# Designing a minibinder for UPF0102 protein GH147_06045

The target is the bacterial UPF0102 protein GH147_06045.

Target sequence: MSNKRINLGRKGEDISVKFLKKQGYKIMERNYRCSLGEIDIVAKDKNILCFVEVKTRKTKEYGLPEEAIDGHKQKKLAKVALVYLKEKKIYKQDLRFDVVSVYSNHIELIKDAFIVNTDYAY

Starting binder: MEEEEEEDDDEKFVKRVMNLYEIAEKAFKKFLKKLKKKGFDPPPIFKKMSLRILFAAYRFKLESLD

Computed backbone of the complex, before any changes:
Amino acid sequence: MSNKRINLGRKGEDISVKFLKKQGYKIMERNYRCSLGEIDIVAKDKNILCFVEVKTRKTKEYGLPEEAIDGHKQKKLAKVALVYLKEKKIYKQDLRFDVVSVYSNHIELIKDAFIVNTDYAY
Amino acid sequence: MEEEEEEDDDEKFVKRVMNLYEIAEKAFKKFLKKLKKKGFDPPPIFKKMSLRILFAAYRFKLESLD
């Protein structure tokens, strides 16, 4: 089956969009950019506006769980999300940050993957 | 940070939101620490409180742009 060759470095985002659509997400924007950075995918999961980070890997080798992502990176994504909300004049909306991890033939969706929050064990 | 001379309006707005958010998040962290010392485990809903505080700060600062 020649259709199984996937260019993961080039098409990780395309794969993620297709996967999110299959999960019932509505894609709102791709590659949103502002002076503070960028967001890979903005999508809705029902009534929740989701800012989605796509991670492309070559192997199944995992680091820490997705919720252990560096707090600095989380703050950067939060800042870009704030610009998006202001630009779109969004005042009242449930929001979430999600991660899609793509490696080989495996796709993982981690809902509520990281939060700008306390570091206490909970 | 109040020292922006050449920052655009989005950067200024985000700085103001993030400043308010950090103040509120520190207060929430202190509250969680106090609960843990008294032997209470925070309920699962508190896992998302930082995100809720962030968006509350956003809505507050958005309404005060005038």
């Amino acid at each position: 089956m020649s259709n199984k060759r996937i260019n993961l470095g080039r098409k990780g985002e395309d794969i993620s969009v297709k996967f999110l659509k299959k999960q019932g997400y509505k894609i709102m924007e791709r590659n949103y950019r502002c002076s503070l950075g960028e967001i890979d995918i903005v999508a809705k999961d029902k009534n929740i506006l989701c800012f989605v980070e796509v991670k492309t890997r070559k192997t199944k080798e995992y680091g820490l769980p997705e919720e252990a992502i560096d707090g600095h990176k989380q703050k950067k994504l939060a800042k870009v999300a704030l610009v998006y909300l202001k630009e779109k004049k969004i005042y009242k909306q449930d929001l979430r940050f999600d991660v899609v991890s793509v490696y080989s033939n495996h796709i993982e969706l981690i809902k509520d993957a990281f939060i700008v929050n306390t570091d206490y064990a909970y | 940070m109040e020292e922006e001379e050449e920052e655009d309006d989005d950067e200024k707005f985000v700085k103001r939101v993030m400043n308010l958010y950090e103040i509120a998040e520190k207060a929430f962290k202190k509250f969680l620490k106090k609960l843990k010392k008294k032997g209470f485990d925070p309920p699962p809903i508190f896992k998302k409180m930082s995100l809720r505080i962030l968006f509350a700060a956003y809505r507050f600062k958005l309404e005060s742009l005038d």

All structures and binding effects described here are computed rather than measured.

## Helix 1 and the edges of the interface

Problem 1. In binder helix 1, Y21 hydrogen-bonds to the backbone of target V116, and E22 forms a salt bridge with target K75. P44, in helix 2, has no stable target contact. What do Y21F, E22R and P44L do together?

Solution. The variant is predicted to bind worse, so the starting sequence remains the working design. F21 touches target V116 and T118 but lacks the hydrogen-bonding hydroxyl, and R22 puts a positive charge near K75. Either change could outweigh a new hydrogen bond from binder E25 to T118.

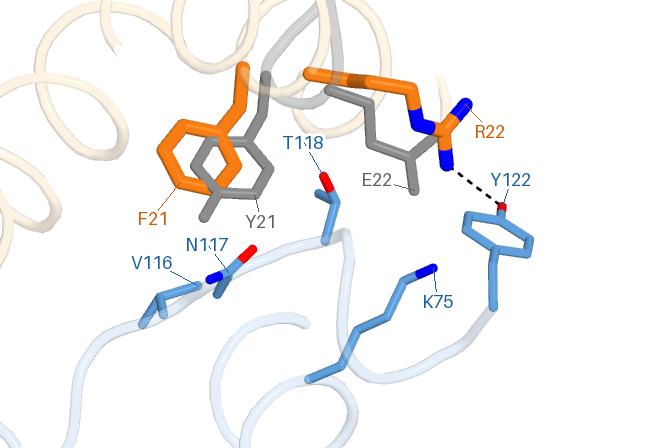
Y21F and E22R near target K75, V116 and T118, with old side chains gray, new ones orange and target residues blue. These views use one predicted model apiece and draw its polar contacts as dashes; the text goes by what most predictions agree on, which may be fewer bonds.

Problem 2. Binder E7, early in helix 1, has no lasting partner on the target. Does shortening it with E7D matter?

Solution. Predicted affinity is about the same, and the substitution is not kept. D7 retains the charge and only grazes target S35, while binder Y58 loses its packing against target K86.

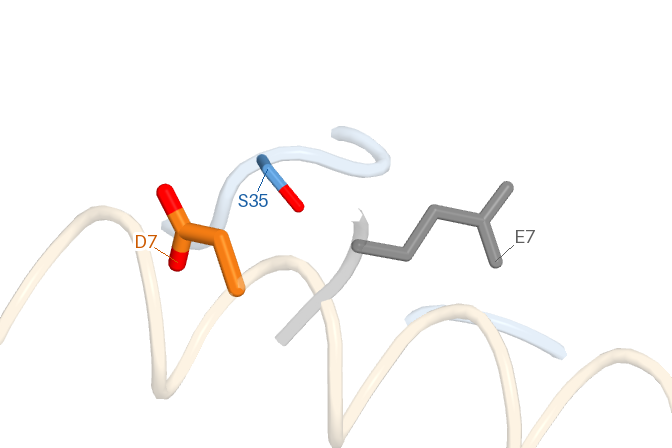
E7D beside target S35, with the old binder laid onto the new pose.

Problem 3. Binder K29 in helix 1 skims target N117 through Y120, L54 in helix 2 rests against target L82, and loop residue L65 brushes target K86. How do K29F, L54I and L65F fare?

Solution. They come out behind in the prediction and are dropped. The binder shifts: F29 meets target V116 and Y120, I54 still touches L82, and F65 has no stable contact. The contacts do not single out a cause.

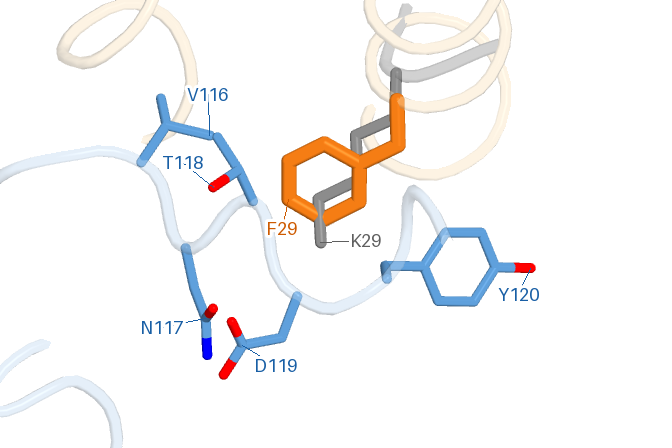
K29F with the target stretch from V116 to Y120.

Problem 4. Binder L65 makes only glancing contact with target K86. What happens when L65Q makes it polar?

Solution. The prediction is essentially unchanged, and L65 stays. Q65 touches K86 just as lightly, and binder E11 gains a hydrogen bond to target S35. A hydrophobic side chain seems unnecessary here.

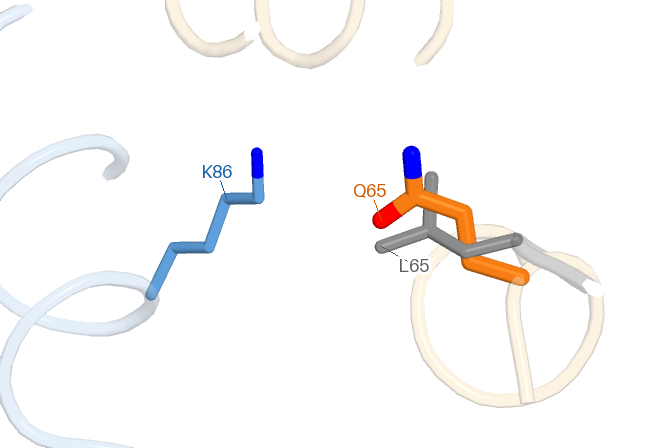
L65Q next to target K86.

## The surface around target L82 and its flanks

Problem 5. Binder L54, in the middle of helix 2, lies against target L82. What is the effect of L54F?

Solution. This variant is predicted to bind better and becomes the working design. F54 reaches target A78 and L95 as well as L82, and binder S50 gains contact with target I115. The larger ring probably fills this hydrophobic patch more completely than leucine.

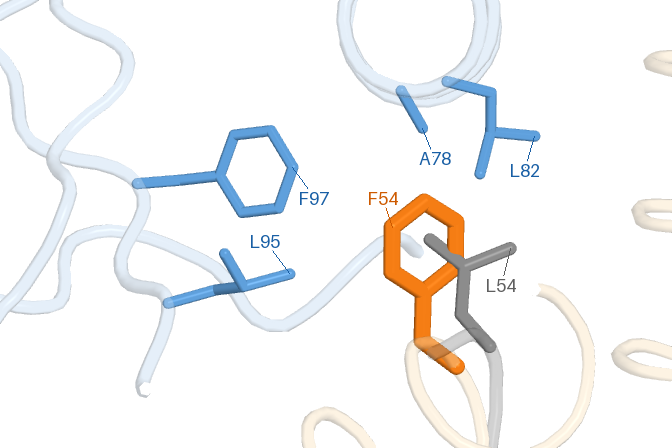
L54F among target A78, L82, L95 and F97.

Problem 6. In helix 1, binder E7 and K15 lack stable contacts, while E22 now lies against target T118. What follows from E7D, K15R and E22K?

Solution. The variant scores level with the working design and is not adopted. D7 meets target S35 as binder D8 loses its hydrogen bond there, and neither R15 nor K22 engages the target. An acid at position 22 appears dispensable in this setting.

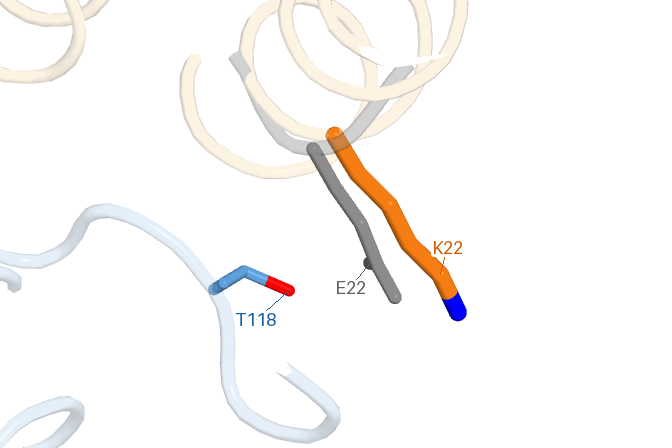
E22K near target T118.

Problem 7. Binder L62, late in helix 2, leans on target Y91. How does L62Y compare?

Solution. Predicted affinity is lower, so L62 stays. Y62 touches target K89 and Y91, and binder K29 gains a salt bridge to target D119. However, binder F54 loses target L95, S50 loses I115, and D8 loses its bond to S35. Gains at the edge may come at the expense of the central fit.

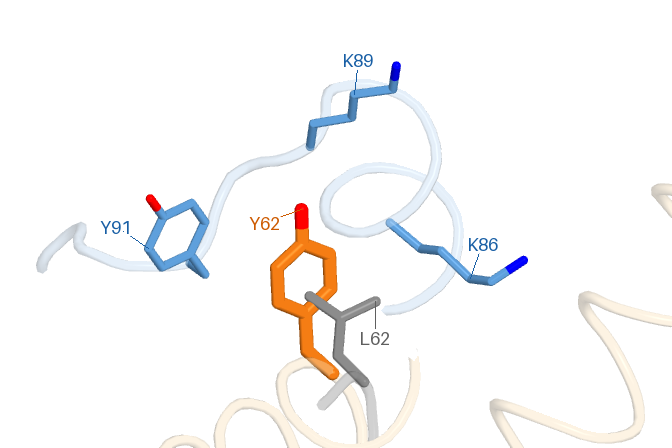
L62Y with target K86, K89 and Y91.

Problem 8. In helix 1, binder V14 sits among target L36, K79 and L82. Binder Y21 bonds to the target V116 backbone and, like E22, touches T118. What do V14L, Y21E and E22D do?

Solution. The predicted effect is strongly negative, and all three are discarded. No reliable bound arrangement emerges. Leucine may crowd the valine's site, and glutamate gives up the tyrosine ring, but this step cannot separate those effects.

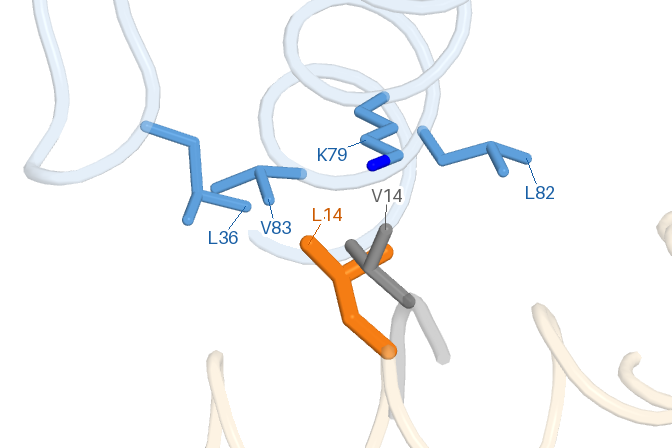
V14L among target L36, K79, L82 and V83.

Problem 9. Binder E25 in helix 1 grazes target Y120. In helix 2, L51 contacts target F97, and F54 covers target A78, L82 and L95. What comes of E25R, L51E and F54Y?

Solution. The variant scores far below the working design and is set aside. Its placement on the target is uncertain. A plausible cause is that a carboxylate and a hydroxyl must shed water to lie against a nonpolar surface.

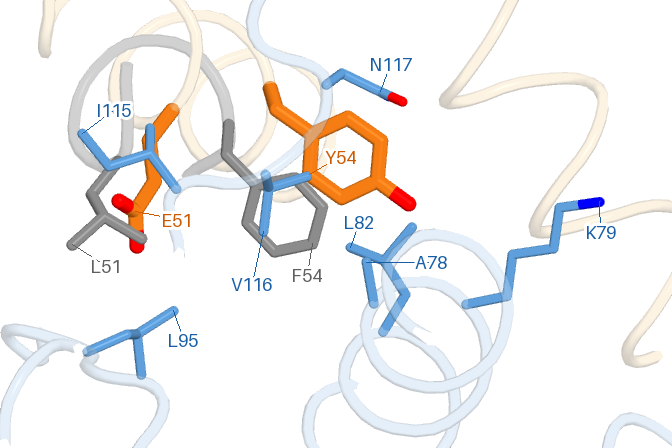
F54Y and L51E near target A78, L82, L95 and I115.

Problem 10. Binder V17, in helix 1, touches target L82. What does trimming it with V17A do?

Solution. Predicted affinity is far lower, and V17 is retained. The complex can no longer be modelled with confidence. Valine's branches probably help enclose L82, and they may also support the binder's own fold.

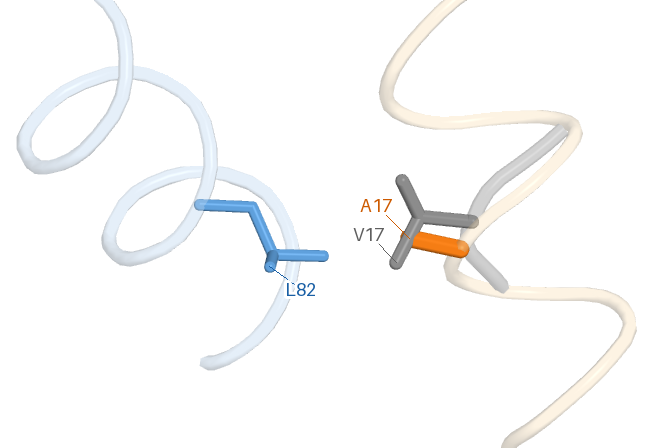
V17A beside target L82.

Problem 11. Binder F54 contacts target A78, L82 and L95. How does another large side chain, introduced by F54R, perform?

Solution. It comes out far behind in the prediction, with no dependable binding geometry, so F54 stays. Size alone seems insufficient: arginine would bring a charge into a hydrophobic patch that offers little to neutralize it.

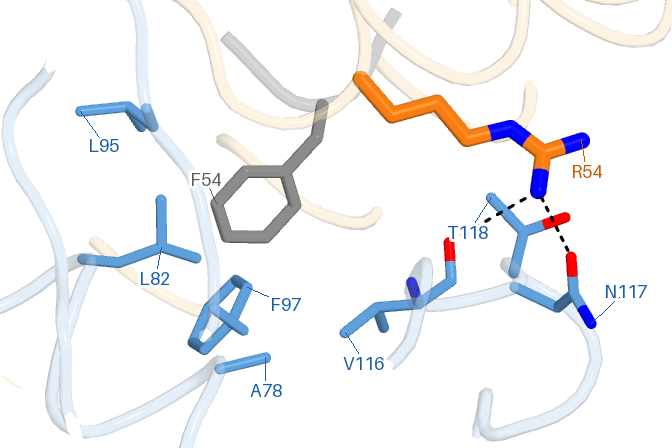
F54R with target A78, L82, L95 and F97.

Problem 12. Binder K26, in helix 1, makes no persistent target contact. Does K26L change anything?

Solution. The predicted effect is neutral, and K26 is kept. L26 finds no partner either, which likely explains why losing the charge matters so little.

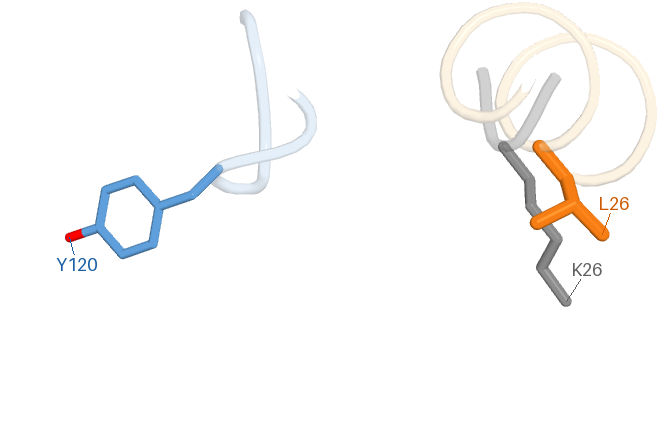
K26L and target Y120.

## Target K86, the Y91 loop and the adjoining core

Problem 13. Binder D10 in helix 1 touches target V83 and forms a salt bridge with target K86. Binder K26 has no stable contact, and L65 brushes K86. What do D10E, K26W and L65F produce?

Solution. The variant is predicted to bind far worse and is dropped. E10 keeps V83 but loses the salt bridge, W26 finds no partner, and F65 only skims K86. The binder shifts, and its F55 loses target L85 and Y91. The longer acid may fit poorly, though the added aromatic rings could also contribute.

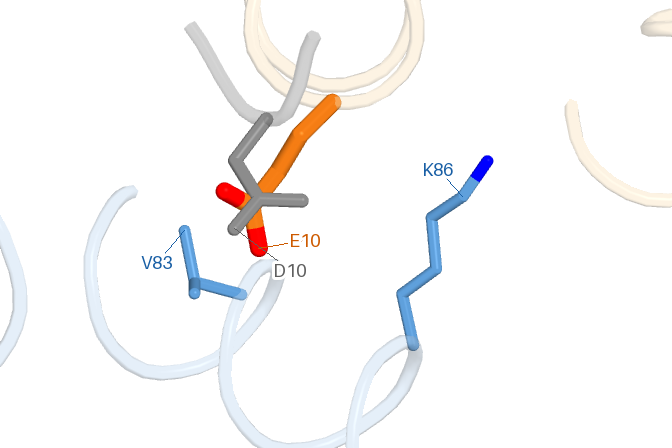
D10E beside target V83 and K86.

Problem 14. In helix 2, binder F55 contacts target L85, Y91, K92, Q93 and L95, L62 touches target Y91, and S64 has no regular partner. What is the result of F55M, L62Y and S64L?

Solution. Predicted affinity is higher, and all three enter the working design. M55 keeps L85 and L95, Y62 meets target K89 and Y91, and L64 makes no stable contact. Binder E63 gains a hydrogen bond to Y91. Since L62Y alone is unfavorable in step 7, context seems to matter: flexible methionine may let this end of the helix settle around Y91.

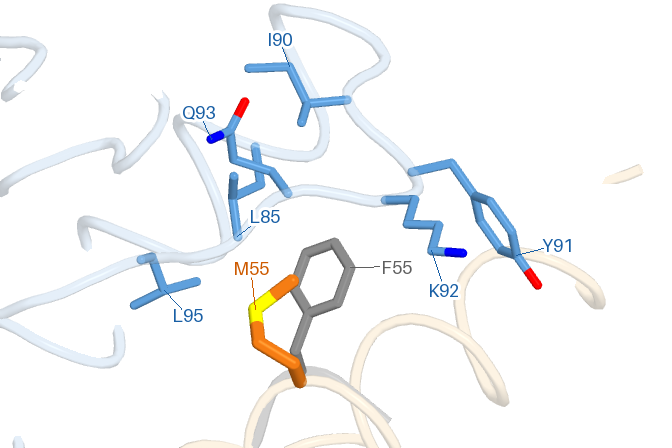
F55M with target L85, Y91, K92, Q93 and L95.

Problem 15. Binder V14 contacts target L36, K79 and L82, F54 now touches target A78, L82 and V116, and R59 in helix 2 lies along target Y91. How do V14A, F54Y and R59A fare?

Solution. They come out far behind in the prediction and are not kept. The model cannot place the binder reliably. The alanines remove packing surface and tyrosine adds a polar group to the core, so any of them could be responsible.

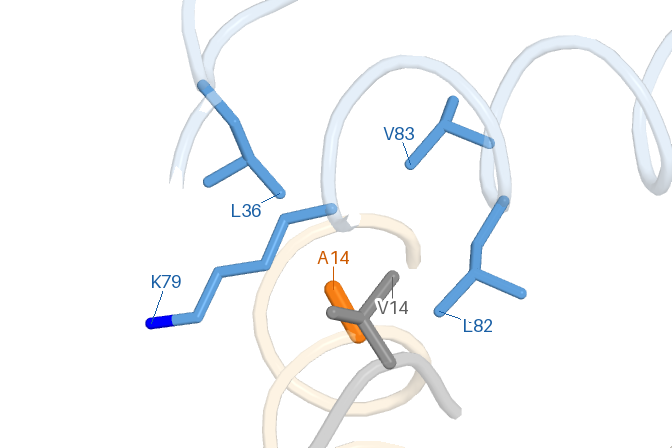
V14A among target L36, K79, L82 and V83.

Problem 16. In helix 1, binder E6 has no stable contact and E7 touches target S35. In helix 2, E63 rests against target Y91 and hydrogen-bonds to it. What do E6K, E7D and E63D do?

Solution. The predicted effect is positive, and all three are carried forward. K6 lightly touches target E87, while D7 and D63 preserve the earlier contacts. Charge attraction or shorter, less mobile acids might help, but the contacts change too little to explain the gain.

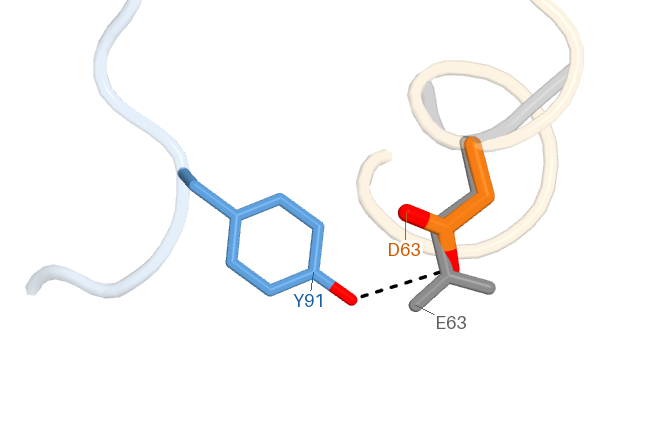
E63D beside target Y91.

Problem 17. Binder V17 still touches target L82. What does V17A do in this updated working design?

Solution. The variant is predicted to bind far worse and is discarded. As in step 10, no trustworthy complex emerges, suggesting that the changes elsewhere cannot replace this valine's packing.

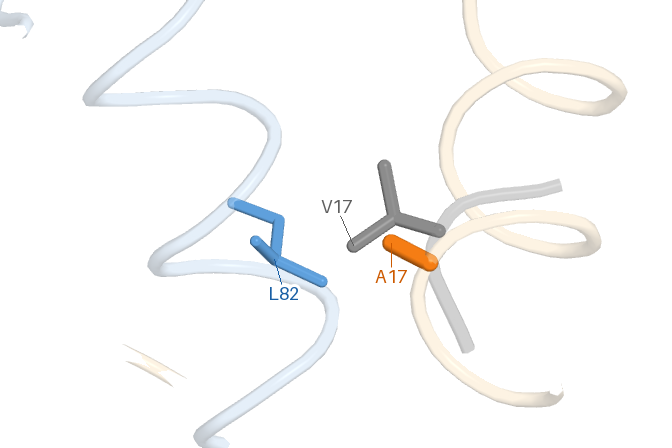
V17A and target L82.

## What the target wants from a binder

The best design overall comes from step 16. It carries E6K, E7D, L54F, F55M, L62Y, E63D and S64L, and it is predicted to bind far better than the start, with a confidently modelled interface.

Final binder: MEEEEKDDDDEKFVKRVMNLYEIAEKAFKKFLKKLKKKGFDPPPIFKKMSLRIFMAAYRFKYDLLD

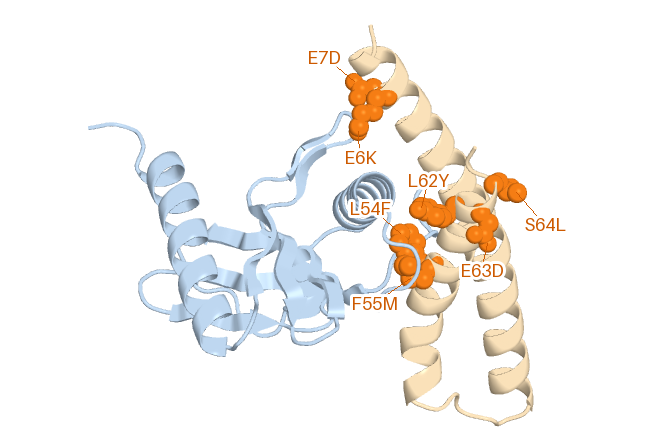
The whole final complex, with the target pale blue, the binder pale orange and side chains that differ from the start as orange spheres.

The predictions favor a hydrophobic core around target L82, formed by binder V14, V17, M18, F54 and Y58 and extended by L51 and M55 toward target L85, L95 and F97. The clearest evidence, from single substitutions, supports phenylalanine at 54 and valine at 17.

Polar contacts surround this core. Binder D10 pairs with target K86, and binder Y21 and Y58 hydrogen-bond to the target backbone, though none is tested alone. Binder R59, Y62 and D63 gather around target Y91, with tyrosine at 62 favored only in combination. Positions 7, 26 and 65 tolerate the single substitutions tried.

The predictions argue against shrinking V17 or placing a charge at 54. Less directly, since these changes come in groups, they discourage resizing V14, lengthening D10, replacing Y21, charging L51 or adding a hydroxyl to F54.